Q: The target is a DUF3343 domain-containing protein from Vagococcus.

Target sequence: MDYLVAFNSTHQAMEVELWIKEAQLNARLIPTPESIAASCGLALKFNESSLASIVQHLRKNNQQVDMYQIVIDQQKLKTYVRCQMEGVLNE

Starting minibinder: NPEAKDEAEAEAAEAKNPPPVRLYQRPKRKLQRLMIALLRALNKTKSKKRKKLYKALFYLAGPLVKIVQRMLDAVDMAVAAVTGVPPPPKHNN

In silico complex, binder last:
């Protein structure tokens, strides 16, 4: 299961990218898909194995981001379903 | 459940008719990829001078992406005004 985090500022995207490389997590920065409204145009794509670490970092640093789940239907069309970071982790 | 059925129908219609990728959005995507390349260069370099340069270029490119997007939106509105064909729903009255 793949996830996407759309950043709201360029500084936010830079800090998270630097942290991800330092922590050696499987995640990569991509241009935000056109179907997603985002202020800076950068998004982070990652899979379920990195999900807990990334969400914990974002919450610990009080990062305001928009999170999506990537859903591929039977016709191989990608859709982005908005989800909540709080619903993904224990609180 | 009629509410769940309505939501499924709306999602199916959107999936069948995804927004087209316009040719004039290529410069925007190239600029976004440049921003990503600058961050990767920032991670690899050990020079303080180069780190400052890459960081400065990265912060410069972000507002440029927004300016390009606003220009593309304005072109869409102008085309709609001339042709009478409405653009995709954005900020048309």
């Amino acid at each position: 299961m793949d996830y996407l985090v759309a950043f709201n500022s360029t500084h936010q995207a830079m800090e998270v990218e630097l942290w991800i490389k330092e922590a050696q997590l499987n995640a990569r920065l991509i241009p935000t898909p056109e179907s997603i409204a985002a202020s800076c145009g950068l998004a982070l794509k990652f899979n379920e194995s990195s999900l807990a670490s990334i969400v914990q970092h974002l919450r610990k640093n009080n990062q305001q981001v928009d999170m999506y789940q990537i859903v591929i239907d039977q016709q191989k069309l990608k859709t982005y379903v908005r989800c909540q970071m709080e619903g993904v982790l224990n609180e | 459940n009629p509410e769940a059925k309505d939501e499924a129908e709306a999602e199916a219609a959107e999936a069948k008719n995804p927004p087209p990728v316009r040719l004039y959005q290529r410069p925007k995507r190239k600029l976004q990829r440049l921003m990503i390349a600058l961050l990767r260069a920032l991670n690899k370099t050990k020079s303080k001078k180069r780190k400052k340069l890459y960081k400065a270029l990265f912060y410069l490119a972000g507002p440029l992406v927004k300016i390009v997007q606003r220009m593309l939106d304005a072109v869409d509105m102008a085309v709609a005004a001339v042709t009478g064909v409405p653009p995709p729903p954005k900020h048309n009255n």

A: All structures and binding outcomes here are computed rather than measured.

Q: The first round puts L42Q into the binder's second helix. Would it be predicted to lose grip on the target?

A: No, its predicted grip stays about the same. The binder's L42 rests against the target's helical M14 and L18, whereas glutamine only grazes M14. The binder's Q25 gains contact with the target's E34. This leucine seems dispensable, but the starting design remains the running best.

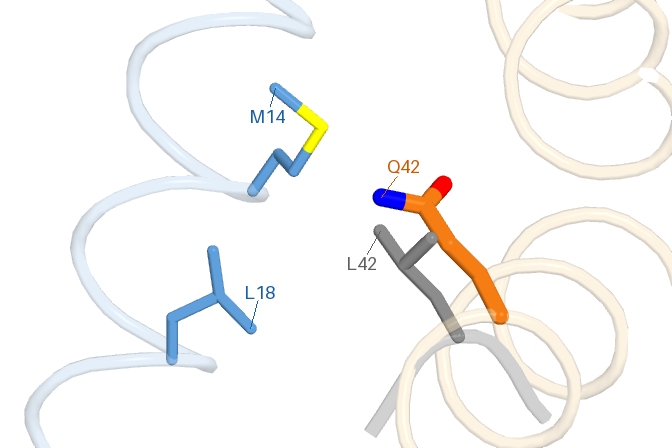
L42Q near the target's M14 and L18, with the old side chain gray, the new one orange and target residues blue. Here and below, any dashes link polar atoms that lie close in one sampled model; the description keeps to bonds found in a majority of the models.

Q: Is L39V, in the same helix, a predicted improvement over the running best?

A: No, it's on par, and is not kept. Valine touches the target's M14 and E17 just as leucine does, and the binder's Q25 again meets the target's E34. A shorter hydrophobic side chain apparently covers this spot adequately.

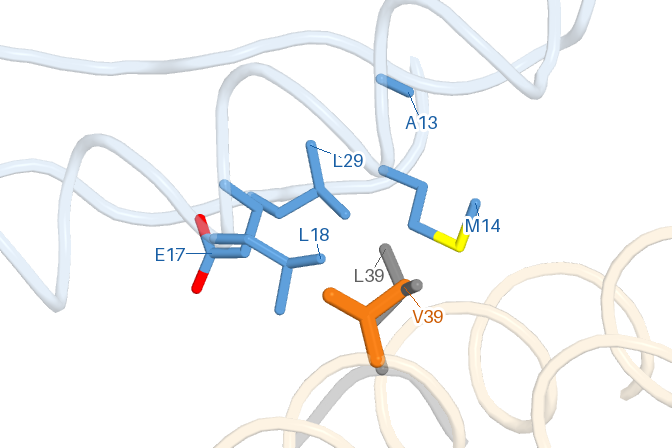
L39V with the target's A13, M14, E17, L18 and L29.

Q: Which better describes I36Y, also in the second helix: a stronger predicted binder or a weaker one?

A: A weaker one, so isoleucine stays. The binder's I36 nestles among the target's strand residues L29, I30, P31 and L42. With tyrosine, the binder cannot be placed reliably, so its new contacts are unknown. A large ring with a hydroxyl may not fit this nonpolar patch.

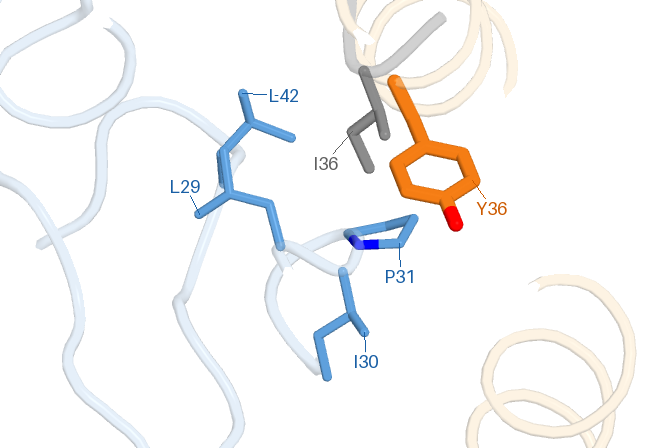
I36Y with the target's L29, I30, P31 and L42.

Q: Would K66T, in the binder's third helix, be expected to loosen its grip?

A: No, the modelled grip is about the same, and K66 stays. Lysine brushes the target's S39 and C40, while threonine brushes T10 and C40. The binder gains hydrogen bonds from N43 to the target's E17 and from Q69 to the target's C40 backbone. It loses Q32's hydrogen bond to the target's G41 backbone and F58's contact with the target's L42. These changes may cancel out.

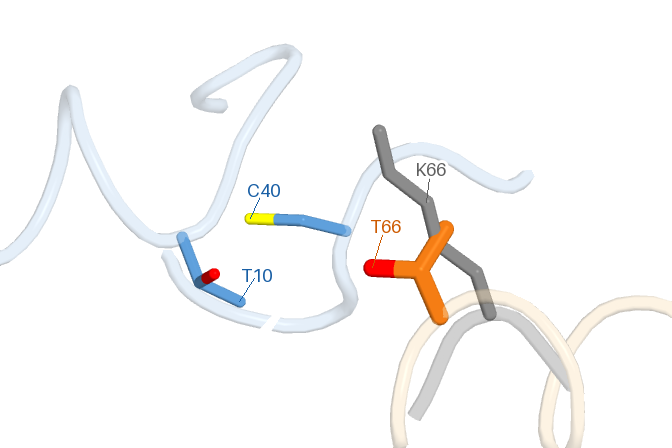
K66T with the target's T10 and C40, the old binder overlaid on the new pose.

Q: Does its neighbor V65L improve on the running best in the predictions?

A: Yes, it's an improvement, and it is carried forward. Valine has no consistent contact with the target, while the longer leucine just reaches the target's loop at C40 and G41. So light a touch hardly explains the gain. Leucine also suits helices better than valine does, which may contribute.

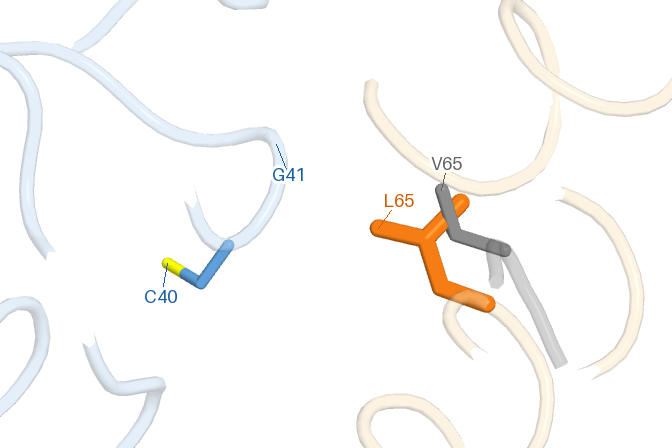
V65L with the target's C40 and G41.

Q: Is G62A, in that same helix, modelled as a stronger binder or a weaker one?

A: Neither; it is predicted to bind equivalently, so glycine stays. Alanine's methyl group turns a glancing contact with the target's T10 into real packing, and the binder's N43 reaches the target's L18. However, the binder's M35 leaves the target's L42, and its Y59 stops packing against the target's H11. Filling this space seems only to trade contacts.

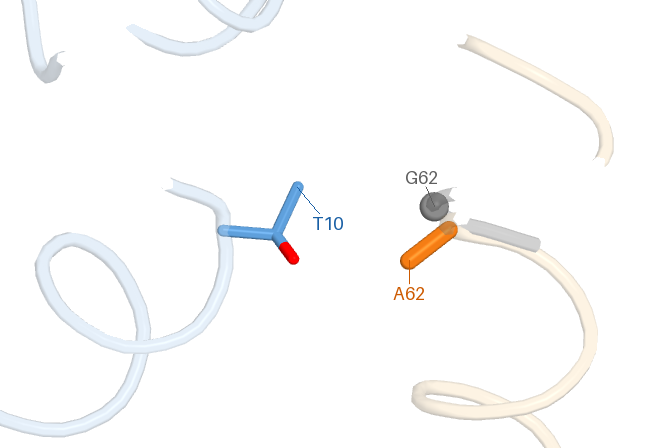
G62A with the target's T10.

Q: D76R reverses a charge farther along the third helix. Would the binder lose grip in the model?

A: No, its predicted grip tightens, and D76R joins the running best. Aspartate makes no lasting target contact, whereas the long, positive arginine forms a salt bridge with the target's loop residue E34.

The binder also settles into a different position. In its first helix, D6 now pairs with the target's R28 and K45, and E9 with the target's K78, while the binder's L42 leaves the target's M14. The gain may reflect this wider charge matching as well as the arginine's own bridge.

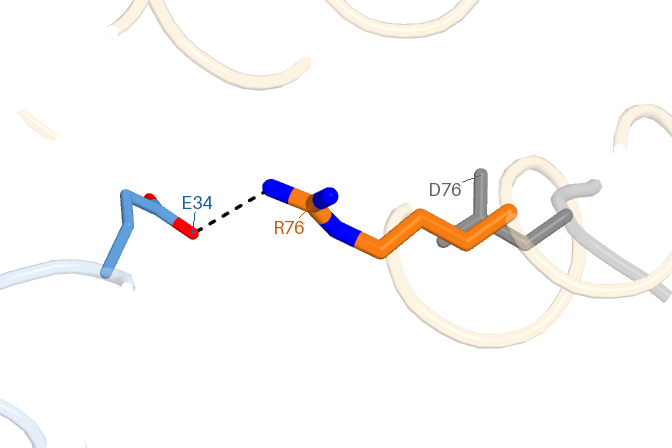
D76R with the target's E34.

Q: Is I36D+P89S a predicted improvement over the running best?

A: No, it's a large step backward, and both are dropped. Beforehand, the binder's I36 sits on the target's L29, I30, P31 and L42, and P89, in the binder's tail loop, lies against the target's A37. Afterward, no trustworthy arrangement emerges. Burying a charge on that nonpolar patch would be costly, and I36Y suggests the position is sensitive, but this round cannot separate the two substitutions.

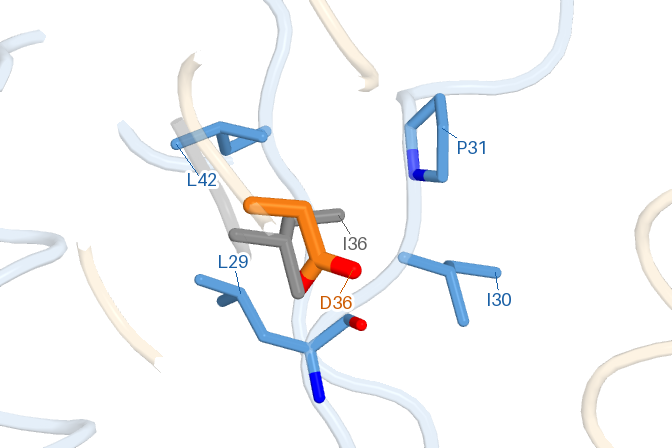
I36D, from the paired substitution, with the target's L29, I30, P31 and L42.

Q: Does Q25W, in the second helix, make a stronger or a weaker predicted binder?

A: A stronger one, and it becomes the running best. Glutamine only skims the target's E34, while tryptophan lies against it and hydrogen-bonds to it. The broad ring can plausibly cover the glutamate's carbon chain while offering an NH as donor. The binder also gains contacts from D6 to the target's K78, from R29 to the target's P31 and from L42 to the target's M14.

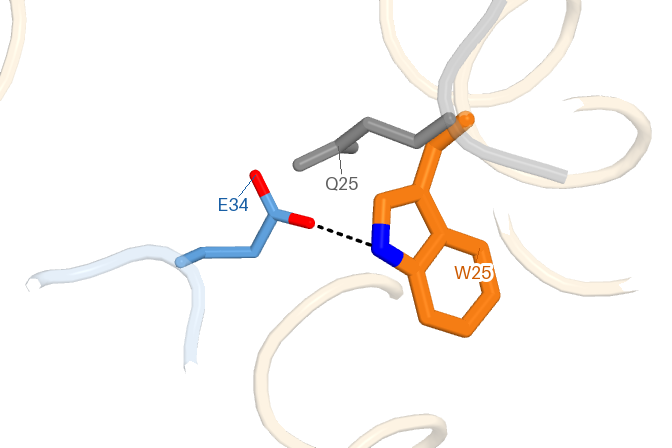
Q25W with the target's E34.

Q: Would Q32V, farther along that helix, cost the binder any predicted grip?

A: Yes, its grip is predicted to loosen greatly, so glutamine stays. The binder's Q32 touches the target's P31 and hydrogen-bonds to the target's G41 backbone. Valine touches the target's P31 and L42, but its side chain cannot hydrogen-bond. The binder's R29, M35 and L42 also lose their contacts with the target's P31, L42 and M14, respectively.

K66T loses the same hydrogen bond without a net penalty, so that bond may not be the whole story. A short, branched side chain may also disturb how the helix sits.

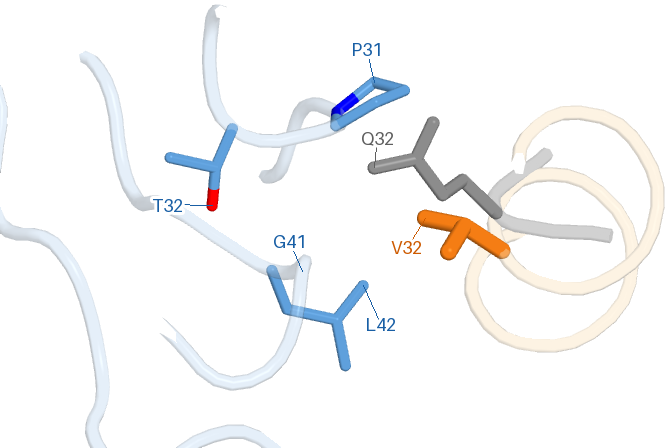
Q32V with the target's P31, T32, G41 and L42.

Q: Is E9K, in the binder's first helix, expected to improve on the running best?

A: No, it's a large predicted step backward, and is discarded. Glutamate forms a salt bridge with the target's K78, while lysine finds no regular partner. The binder's D6 also loses its bridges to the target's R28, K45 and K78. A positive charge facing this positive surface probably pushes the first helix away.

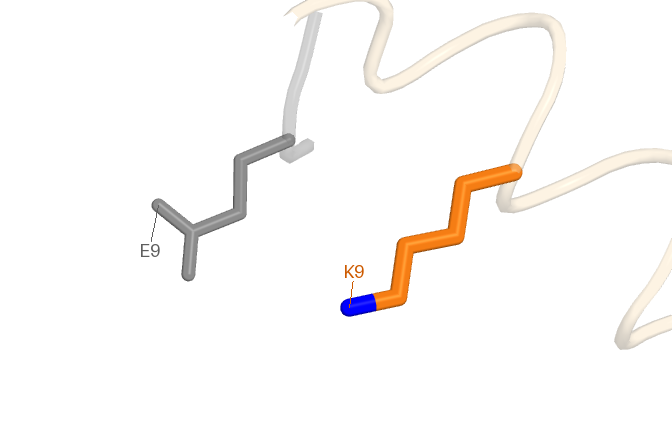
E9K with the old binder overlaid on the new pose and no target residue near enough to draw.

Q: Back in the third helix, is R76K predicted to be stronger or weaker?

A: Neither; the modelled binding is equivalent, and arginine stays. Lysine keeps the salt bridge with the target's E34, although the binder's D6 loses its bridge to the target's K78. Either long, positive side chain seems to serve.

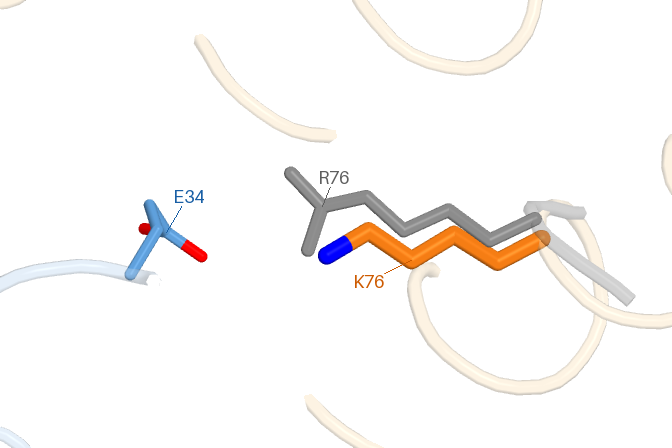
R76K with the target's E34.

Q: Would R33H, in the second helix, loosen the computed grip?

A: No, it stays about the same, so R33 is retained. Arginine is in marginal contact with the target's P31, and histidine sits more fully against it. Rings often pack well with proline, but here that brings no predicted advantage.

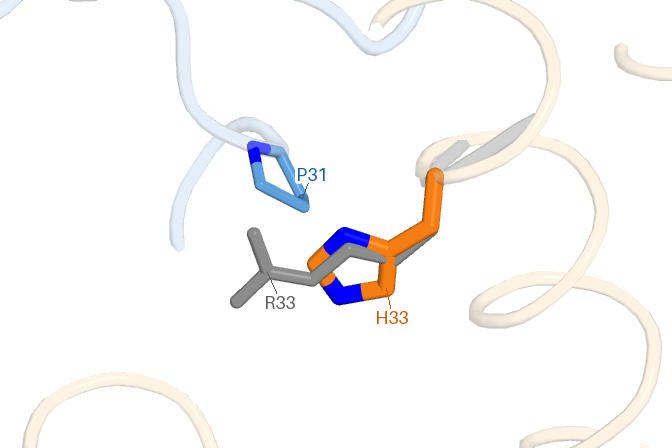
R33H with the target's P31.

Q: Is K90F, in the binder's tail, an improvement in the predictions?

A: No, it's on par, and is not adopted. Lysine lies against the target's S35, while phenylalanine lies against the target's A37. The binder's D6 loses its bridge to the target's K78. The tail may be flexible enough to exchange one surface contact for another.

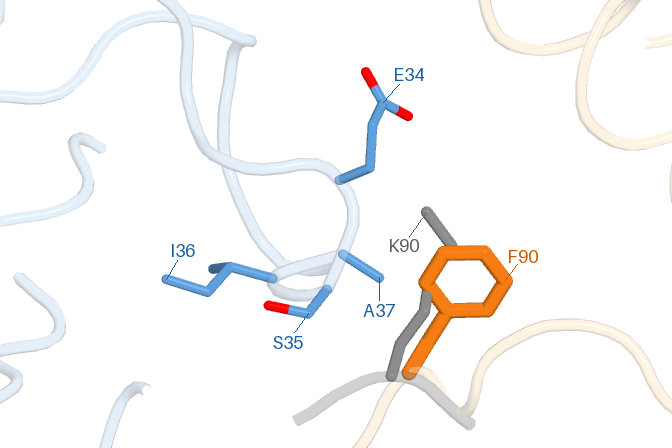
K90F with the target's E34, S35, I36 and A37.

Q: Which describes P27A+P63A, in the second and third helices: a stronger predicted binder or a weaker one?

A: A stronger one, and both are carried forward. Neither position holds a contact with the target before or after, and the binder's W25 even loses its hydrogen bond to the target's E34, so the contacts don't explain the result. Proline lacks the backbone NH that helices use for hydrogen bonding, so alanine may steady the fold. Neither substitution can be credited individually.

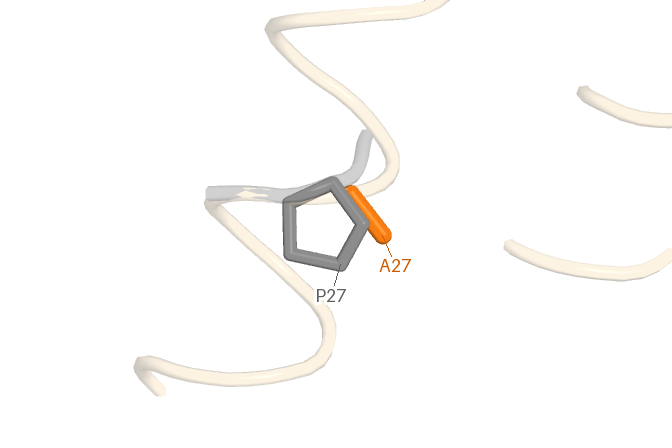
P27A, from the paired substitution, with no target residue near enough to draw.

Q: Would E9F, in the first helix, be predicted to lose grip?

A: No, its predicted grip tightens, and E9F is kept. Glutamate's salt bridge to the target's K78 disappears, and phenylalanine makes no persistent target contact. Around the target's E34, the binder's W25 regains its hydrogen bond, K90 and H91 pack in, and R76 loses its salt bridge. The binder's K90 also gives up a hydrogen bond to that glutamate's backbone and a contact with the target's A37.

The gain has no clear direct cause. It does suggest that E9K suffers from its added positive charge more than from the missing bridge.

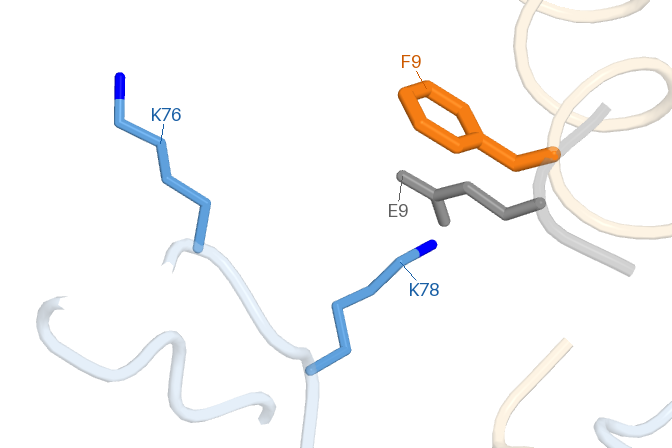
E9F with the target's K76 and K78.

Q: Which design is best overall?

A: The one carrying E9F+Q25W+P27A+P63A+V65L+D76R. It is predicted to bind far better than the start, with a confidently modelled interface.

Its sequence is: NPEAKDEAFAEAAEAKNPPPVRLYWRAKRKLQRLMIALLRALNKTKSKKRKKLYKALFYLAGALLKIVQRMLDAVRMAVAAVTGVPPPPKHNN

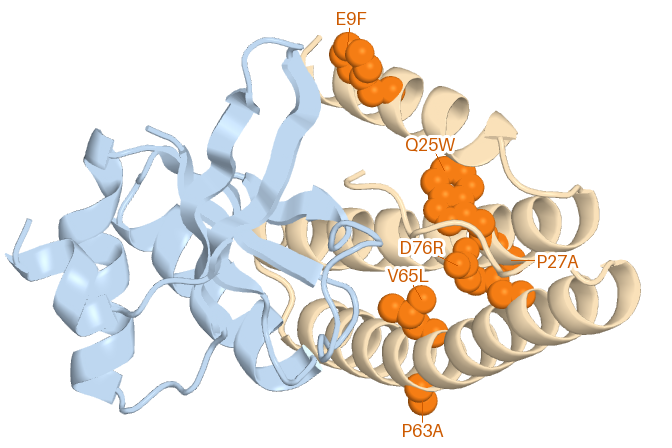
The final complex, with the target pale blue, the binder pale orange and side chains that differ from the start as orange spheres.

Q: What does this target want from a binder?

A: The predictions favor a largely hydrophobic core supplied by the second and third helices. The binder's I36 fits the target's L29, I30, P31 and L42, with Q32 alongside reaching the target's G41 backbone. The binder's M35, L39, F58 and Y59 cover the target's T10, H11, M14, E17 and L42, though of these only L39 is varied, and it tolerates valine.

Around the target's E34, they favor tryptophan at binder position 25 and arginine or lysine at 76, although the latter's salt bridge does not persist. The binder's acidic D6 pairs with the target's R28, and the binder's tail lies along the target's E34, S35, K78 and Y80. With little or no direct contact, leucine at binder position 65, phenylalanine at 9 and alanines at 27 and 63 together are also favored.

Binder positions 33, 42, 62, 66 and 90 accept the substitutions tried without benefit. The predictions argue against tyrosine and probably aspartate at 36, valine at 32, and lysine at 9, where it faces the target's own positive charges.